# Fitting a nanobody to a cysteine-rich protein from Proteus mirabilis

The site on this CPCC family cysteine-rich protein posed a problem of mixed chemistry. Hydrophobic side chains lay among basic and acidic ones, so a binder had to cover greasy surface while giving nearby charges suitable partners.

Target sequence: MESFNFSKLIKNSYLERRIKEITGNDIIILNHKDESIIGVSCIACNYIVFESKEDAYYEICPVCMWQNDGKKDNEYSGSNHCTLNDYKNTDEFRKKLILGNEKYVKNIKAI

Starting nanobody (VHH): QVQLQESGGGLVQAGGSLRLSCAASRSDFFMIEVNWYRQPPGMQRELVATIISKRFRIYADSVKGRFTISRDRARNTVYLQMNSLKPEDTGVYYCNAKIVWRPHGEDDNYWGQGTQVTVSS

Here is the predicted structure of the unmutated complex.
């Protein structure tokens, strides 16, 4: 197998599929599990998409596109041209959360 | 309207290098996953390199070690550095990206128009 440092944030199933699409190889990733993924969540969608708080600073979430500029609730975000609450209160945002994401893991506090 | 533009193709001798660029038409278009395809003469389009996430890349076996995909976030541009080029690398190279736009753009895949790469022996 090729010696890669696999992303600690991306689901094994997604990586396995993309590697097959690119190389034609059927592989099984054994060096980490989706349920053990640790990182920093996007405050809008709660997907674990950043490796650290430093990595998250002003970064755009690849799941929901919120730019994590530290604004929350009803604080106006210049980076996003809206408030966090308004951003989350859209049909498009809600549909993204319901459909889930094949690439990243959602941080669920309690079920 | 979303457009991707490839550039950097041309004619080069075997063993040479080229760097292809793929840029989105607007700065508010975020490329969340970027693929380079090539179409050799008379053959089907094939995937050669992908940025899967911000820090993770995958290459086809035929180009691994010779091609490098990279991203410049500030220029909203993705590059394909092609070294040690061979005649079999000849073809039209296409950028394909899953693009969203802020604040609430739908993600979808978009194609560029392609750039010709010709490697002479």
């Amino acid at each position: 197998m090729e010696s890669f440092n696999f992303s600690k944030l991306i689901k094994n199933s997604y990586l396995e599929r993309r590697i097959k699409e690119i190389t034609g190889n059927d592989i099984i990733i054994l060096n980490h599990k989706d349920e053990s993924i640790i990182g920093v969540s996007c405050i809008a969608c709660n997907y674990i998409v950043f490796e650290s708080k430093e990595d998250a600073y002003y970064e755009i979430c690849p799941v929901c596109m919120w730019q994590n500029d530290g604004k929350k609730d009803n604080e106006y975000s210049g980076s996003n041209h809206c408030t966090l609450n308004d951003y989350k209160n859209t049909d498009e945002f809600r549909k993204k959360l319901i459909l889930g994401n094949e690439k990243y893991v959602k941080n669920i506090k309690a079920i | 309207q979303v457009q991707l533009q490839e550039s950097g193709g041309g004619l080069v001798q075997a063993g040479g290098s080229l760097r292809l660029s793929c840029a989105a038409s607007r700065s508010d278009f975020f490329m969340i996953e970027v693929n380079w395809y090539r179409q050799p003469p008379g053959m089907q389009r094939e995937l050669v390199a992908t940025i899967i996430s911000k820090r993770f890349r995958i290459y086809a076996d035929s180009v691994k070690g010779r091609f490098t995909i990279s991203r410049d976030r500030a220029r909203n541009t993705v590059y394909l550095q092609m070294n040690s080029l061979k005649p079999e690398d000849t073809g039209v190279y296409y950028c394909n990206a899953k693009i969203v736009w802020r604040p609430h753009g739908e993600d979808d895949n978009y194609w560029g128009q392609g750039t010709q790469v010709t490697v002479s022996s």

Residues are numbered sequentially along each chain, without an antibody numbering scheme. All structures and binding outcomes here are computational predictions, not experimental measurements.

At the start, the binder's CDR1 met the target's Tyr14, Arg18 and Lys103. CDR2 lay along the helix bearing Tyr14 and Arg18 and reached the acidic Glu51, Asp55 and Glu59, while CDR3 covered Met65 and Tyr87. Each mutant was compared with the parent, meaning the leading design at that point.

## 1. E33D + S53G + K98E

E33D + S53G + K98E was favored by the calculation. In CDR1, Asp33 kept the glutamate's hydrogen bond to target Tyr14 and salt bridges to Arg18 and Lys103. Position 53 in CDR2 remained peripheral, and Glu98 in CDR3 only grazed target Arg18. Replacing a lysine with an acid near this basic patch may have helped, but the pose shifted and no mutation was tested alone. This mutant became the parent.

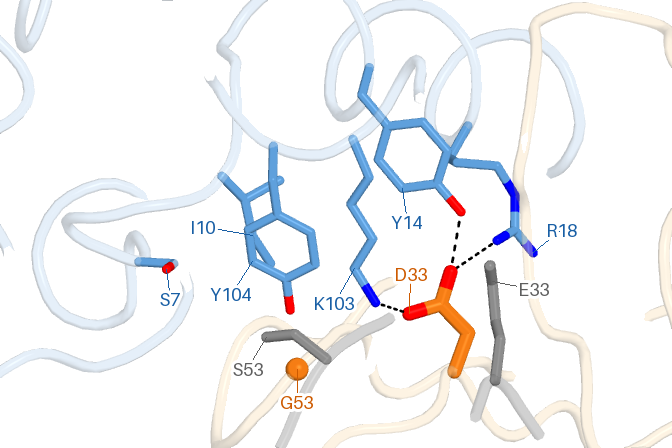
E33D and S53G near target Tyr14, Arg18 and Lys103, with old side chains gray, new ones orange and target residues blue. Throughout, dashed lines are the polar contacts of just the one model drawn; a bond that most other predictions lack is treated as absent in the text.

## 2. D33E + G105L

With D33E + G105L, the modelled interaction got stronger. The restored Glu33 kept its polar contacts and also lay against target Lys103. In CDR3, where Gly105 had made no lasting contact, leucine rested on target Met65 and Glu92 and hydrogen-bonded through its backbone to Lys96. Extra buried surface was a plausible cause, though the pose moved again. Both mutations were carried forward.

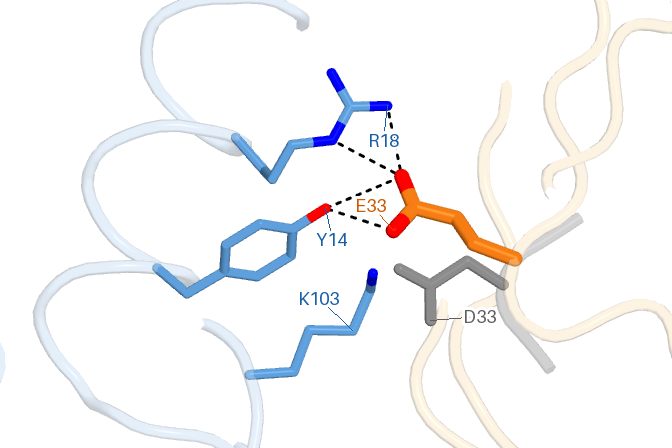
D33E beside target Tyr14, Arg18 and Lys103.

## 3. R102H + L105N

R102H + L105N was strongly disfavored by the calculation. The parent's Arg102, in CDR3, stretched across target Met65, Asn80 and Tyr87. Histidine lost Tyr87 and the hydrogen bonding to Asn80, while Asn105 gave up the leucine's contacts with Met65 and Glu92. Either loss could have mattered, and the parent was kept.

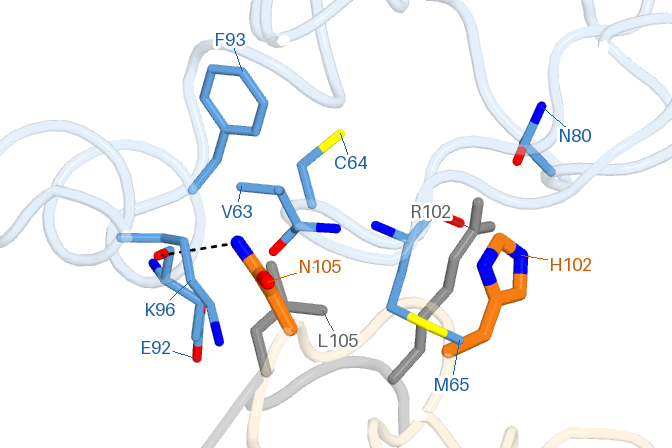
R102H and L105N near target Met65, Asn80, Glu92 and Lys96.

## 4. I32W + I52L + H104K

I32W + I52L + H104K was far less likely to bind, by the model. In the parent, Ile32 of CDR1 touched target Lys103, Ile52 of CDR2 nestled against Ile10, Tyr14 and Lys103, and His104 of CDR3 only brushed Glu92. The mutant could not be placed reliably, so crowding by tryptophan remained a guess. It was discarded.

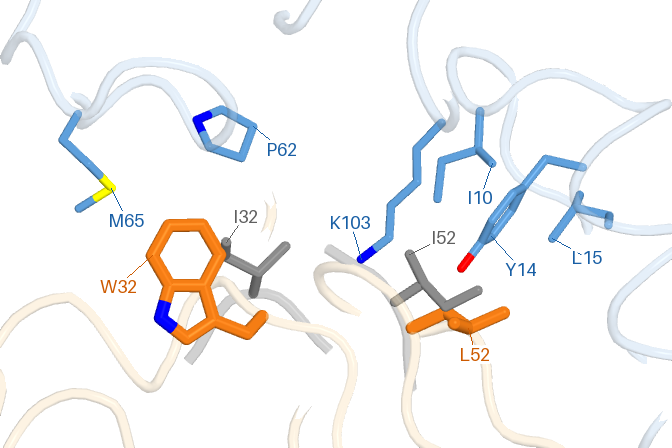
I52L and I32W near target Ile10, Tyr14, Pro62 and Lys103.

## 5. K54H + V100Q + H104K

The predicted effect of K54H + V100Q + H104K was negative. In CDR2, His54 exchanged the lysine's salt bridge to target Asp55 for contact with Phe50 and Glu59. In CDR3, Gln100 stayed on target Met65 and added hydrogen bonds to Lys96 and the backbone of Pro62 and Val63, while Lys104 remained marginal. The new bonds may not have repaid the lost charge pair. The parent stayed.

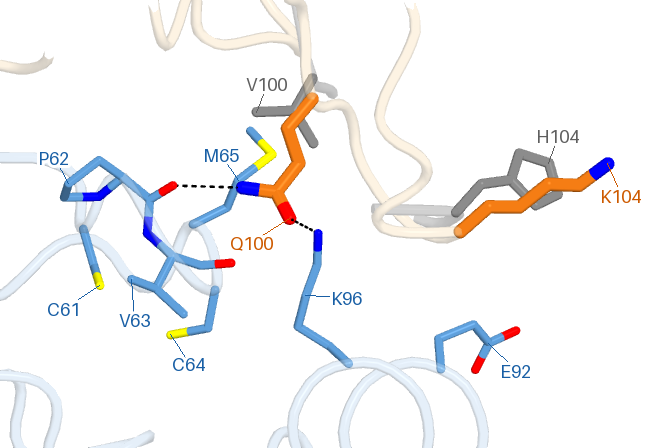
V100Q and H104K near target Pro62, Val63, Met65, Glu92 and Lys96.

## 6. Y59K

Y59K left the modelled interaction about the same. Both tyrosine and lysine at this CDR2 position merely skimmed target Ile22 and Thr23, so little was at stake at the interface. Tyr59 was retained.

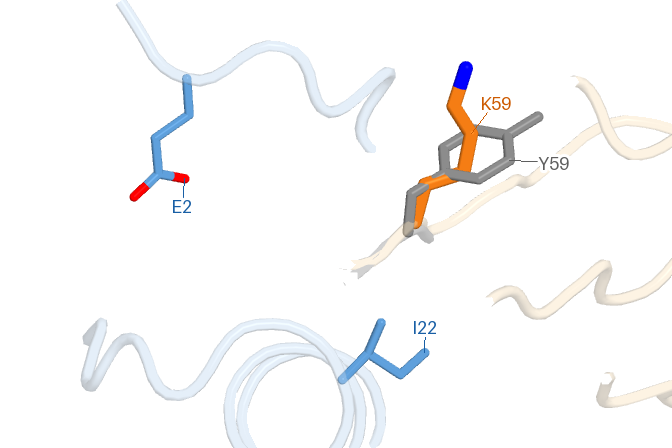
Y59K near target Glu2 and Ile22.

## 7. R102K + L105Q + D107Y

For R102K + L105Q + D107Y, all in CDR3, the predicted effect was strongly negative. Lys102 kept the positive charge but left target Met65, Asn80 and Tyr87, bonding instead to Gln67 and the Ser79 backbone. Gln105 moved off Met65 toward Tyr87 and Thr90. Tyr107 reached Met65 but sacrificed the aspartate's salt bridge to target Lys96. The new contacts apparently made poor substitutes, and none of these mutations was kept.

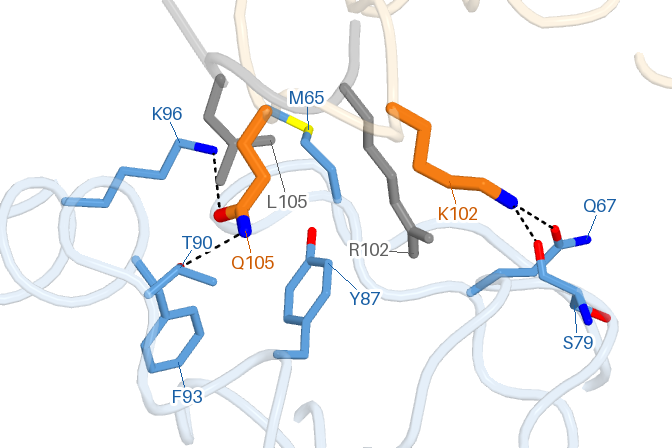
L105Q and R102K near target Met65, Gln67, Ser79, Tyr87 and Thr90.

## 8. Y59V + R102D

The modelled interaction got much weaker with Y59V + R102D. Val59 stayed at the fringe, but the short, acidic Asp102 held none of the arginine's contacts with target Met65, Asn80 and Tyr87. That loss was the more visible explanation, although valine could also have contributed. The parent was unchanged.

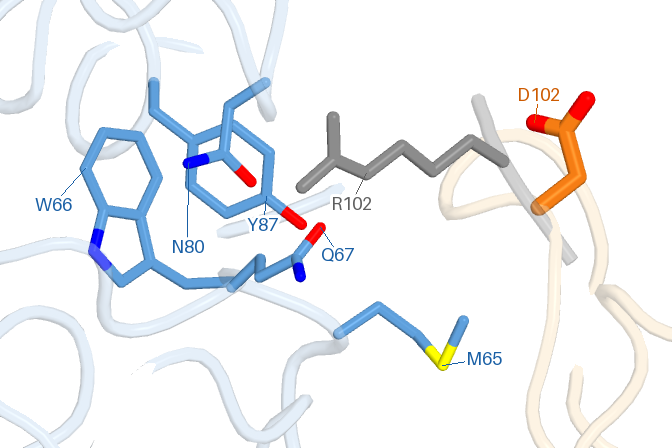
R102D near target Met65, Asn80 and Tyr87.

## 9. R57T

The predicted effect of R57T was neutral. Neither side chain at this CDR2 position engaged the target consistently. A salt bridge between binder framework Arg73 and target Glu59 disappeared without evident cost. Arg57 stayed.

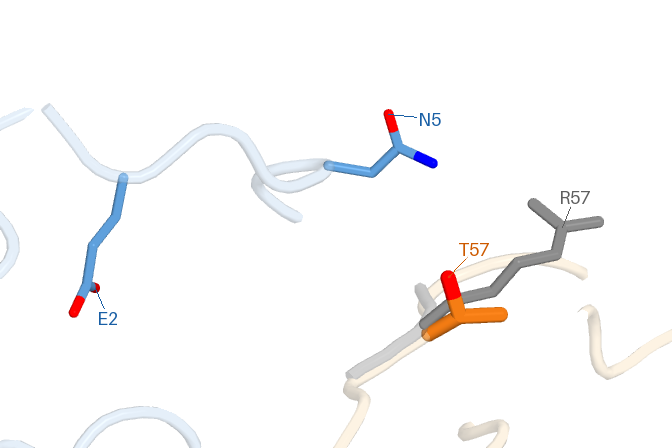
R57T near target Glu2 and Asn5.

## 10. F56T

F56T made the nanobody more likely to bind, by the model. Phe56 in CDR2 had touched target Phe6, Ser7, Ile10 and Leu15, whereas threonine touched only Ile10, and binder Arg55 gained packing against target Glu51. The smaller side chain perhaps let the loop settle better beside the target's N-terminal segment. The mutant became the parent, and its Arg57 formed a backbone-to-backbone hydrogen bond with target Asn5.

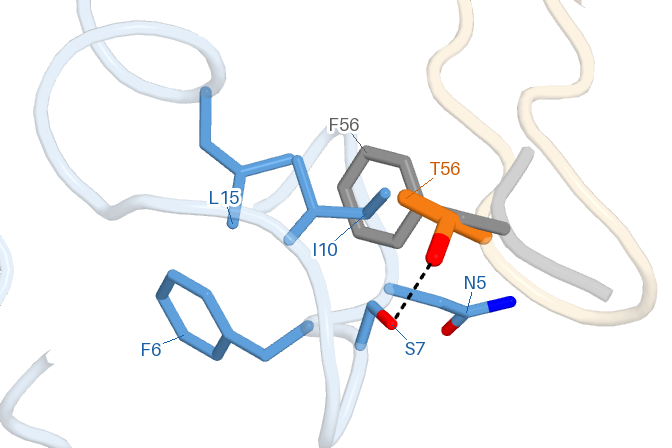
F56T beside target Phe6, Ser7, Ile10 and Leu15.

## 11. R57N + Y59D

The calculation heavily disfavored R57N + Y59D, and gave no trustworthy arrangement for the complex. In the parent, Arg57 bonded to target Asn5 only through its backbone and Tyr59 hardly met the target, so the contacts did not explain the size of the penalty. Both mutations were dropped.

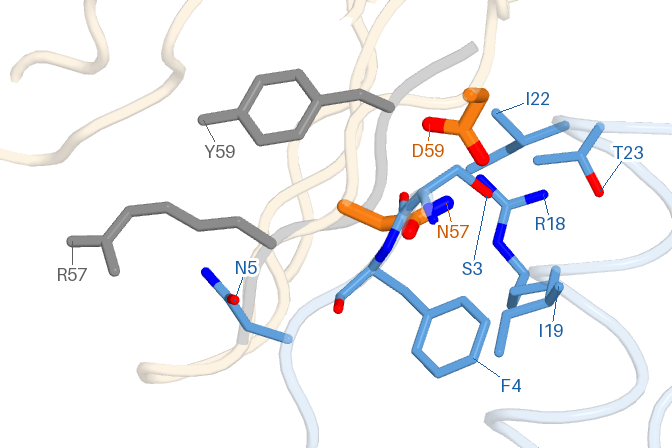
R57N and Y59D, overlaid on the parent's pose, near target Asn5, Ile22 and Thr23.

## 12. I32L + T56F + H104S

I32L + T56F + H104S gave a much weaker modelled interaction. Leu32 left target Lys103 for Pro62 and Met65, and binder Glu33 and Ile52 also lost their packing against that lysine. Phe56 again spread over target Phe6, Ser7 and Leu15, while Ser104 stayed peripheral. Undoing F56T and loosening the fit around Lys103 may both have hurt. The parent was retained.

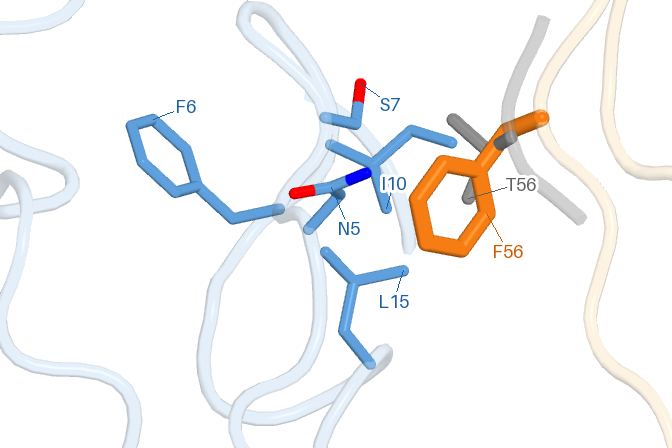
T56F beside target Asn5, Phe6, Ser7 and Leu15.

## 13. Y59T

Y59T alone was much less likely to bind, by the model, and its docking was uncertain. Tyr59 had only brushed target Ser3, Ile22 and Thr23, so lost contacts offered little explanation. Lysine had been tolerated here in an earlier parent, so a long side chain may have helped support CDR2. Tyrosine stayed.

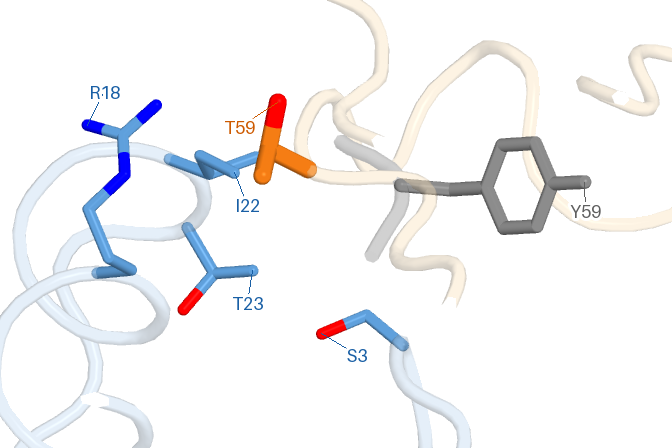
Y59T, overlaid on the parent's pose, near target Ser3, Ile22 and Thr23.

## 14. R57Y + L105F

R57Y + L105F was disfavored by the calculation. Tyr57 leaned on target Phe4 but lost the backbone bond to Asn5. Phe105 kept the leucine's contacts and extended to target Tyr87 and Lys96, while binder Asp107 lost its salt bridge to Lys96. The aromatic rings seemed to add surface at the expense of polar bonds, and neither was adopted.

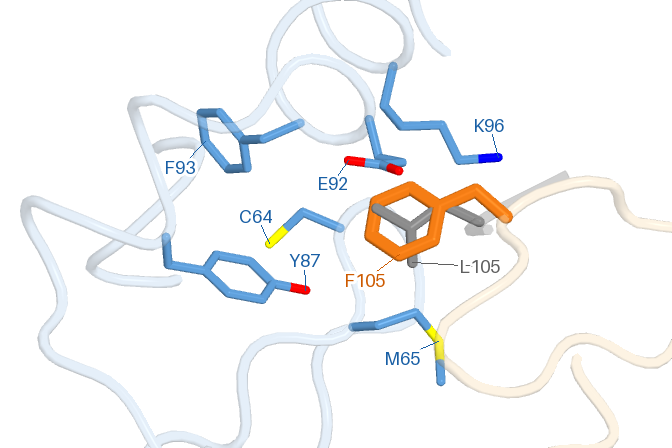
L105F among target Met65, Tyr87, Glu92 and Lys96.

## 15. I58V + R102N

I58V + R102N had a large negative predicted effect. In CDR2, the shorter Val58 still touched target Ile19 and Ile22 but no longer reached Arg18. Asn102 kept target Met65 and hydrogen-bonded to Tyr87, but lost Asn80. Reduced reach at either position could have been responsible. The parent remained in place.

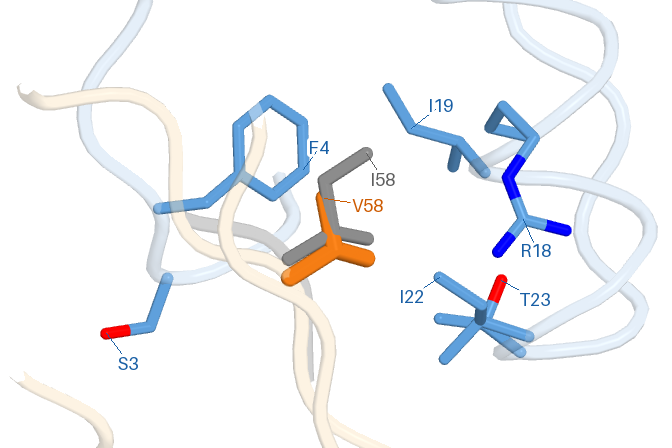
I58V against target Arg18, Ile19 and Ile22.

## 16. I52E

With I52E, the modelled interaction weakened sharply. Glutamate gained a salt bridge to target Lys103 and a hydrogen bond to Tyr104, but abandoned Ile10 and Tyr14. Binder Ile32 and Glu33 lost packing too. A charge in this hydrophobic niche probably cost more in desolvation and fit than the salt bridge returned. Ile52 was kept.

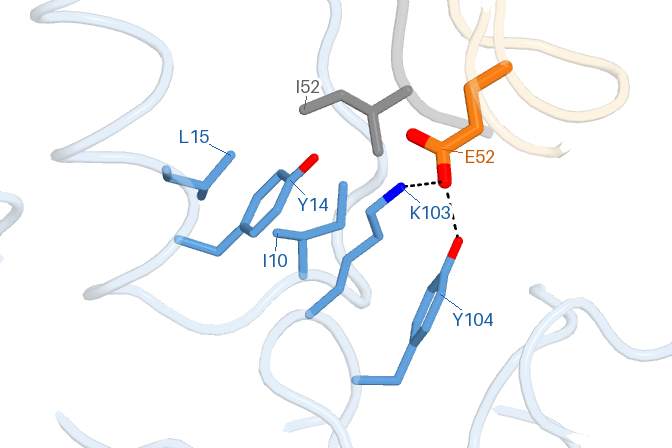
I52E among target Ile10, Tyr14, Lys103 and Tyr104.

## 17. R102P

R102P was less likely to bind, by the model. Proline still touched target Met65 but lost Asn80 and Tyr87, and it has no hydrogen-bond donor. As the only mutation tested alone at this position, it gave the most direct evidence for arginine's value, although proline also constrains the backbone. Arg102 was retained.

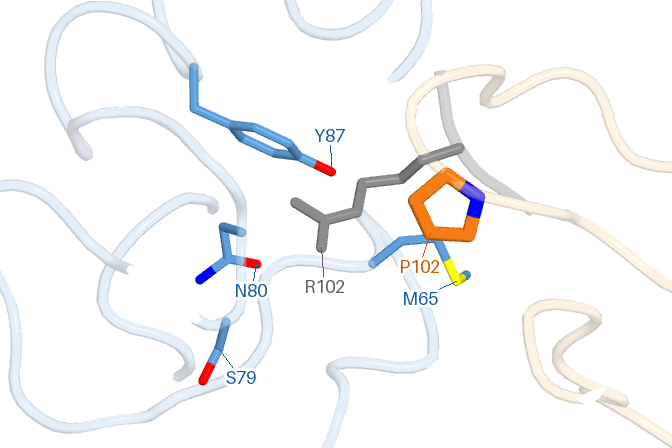
R102P near target Met65, Asn80 and Tyr87.

## What this target wants from a binder

The best design overall was mutant 10, which carried S53G + F56T + K98E + G105L. The calculation favored it by a wide margin over the start and placed its interface with confidence.

Final nanobody: QVQLQESGGGLVQAGGSLRLSCAASRSDFFMIEVNWYRQPPGMQRELVATIIGKRTRIYADSVKGRFTISRDRARNTVYLQMNSLKPEDTGVYYCNAEIVWRPHLEDDNYWGQGTQVTVSS

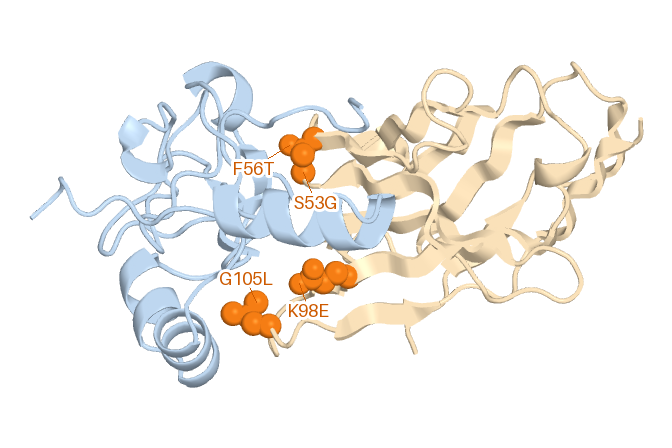
The final complex, with the target pale blue, the binder pale orange and side chains that differ from the start shown as orange spheres.

The predictions favored binder acids facing the target's basic residues: Glu33 with Arg18 and Lys103, Glu98 with Lys103, and Asp107 with Lys96. Opposite the target's Glu51 and Asp55, the final design kept the basic Lys54 and Arg55. Hydrophobic side chains carried much of the rest, with Ile52 against target Ile10 and Tyr14, Ile58 on the helix bearing Ile19 and Ile22, and Phe30, Val100 and Leu105 around Met65. Binder position 102 fared best with a long, hydrogen-bonding arginine, and position 56 did better with threonine than phenylalanine.

The predictions argued against a charge at binder position 52 and short side chains at 59, and disfavored every mutant that replaced Ile32, Arg102 or Leu105, though mostly alongside other changes. New contacts were no guarantee of better predicted binding when they displaced existing packing or salt bridges.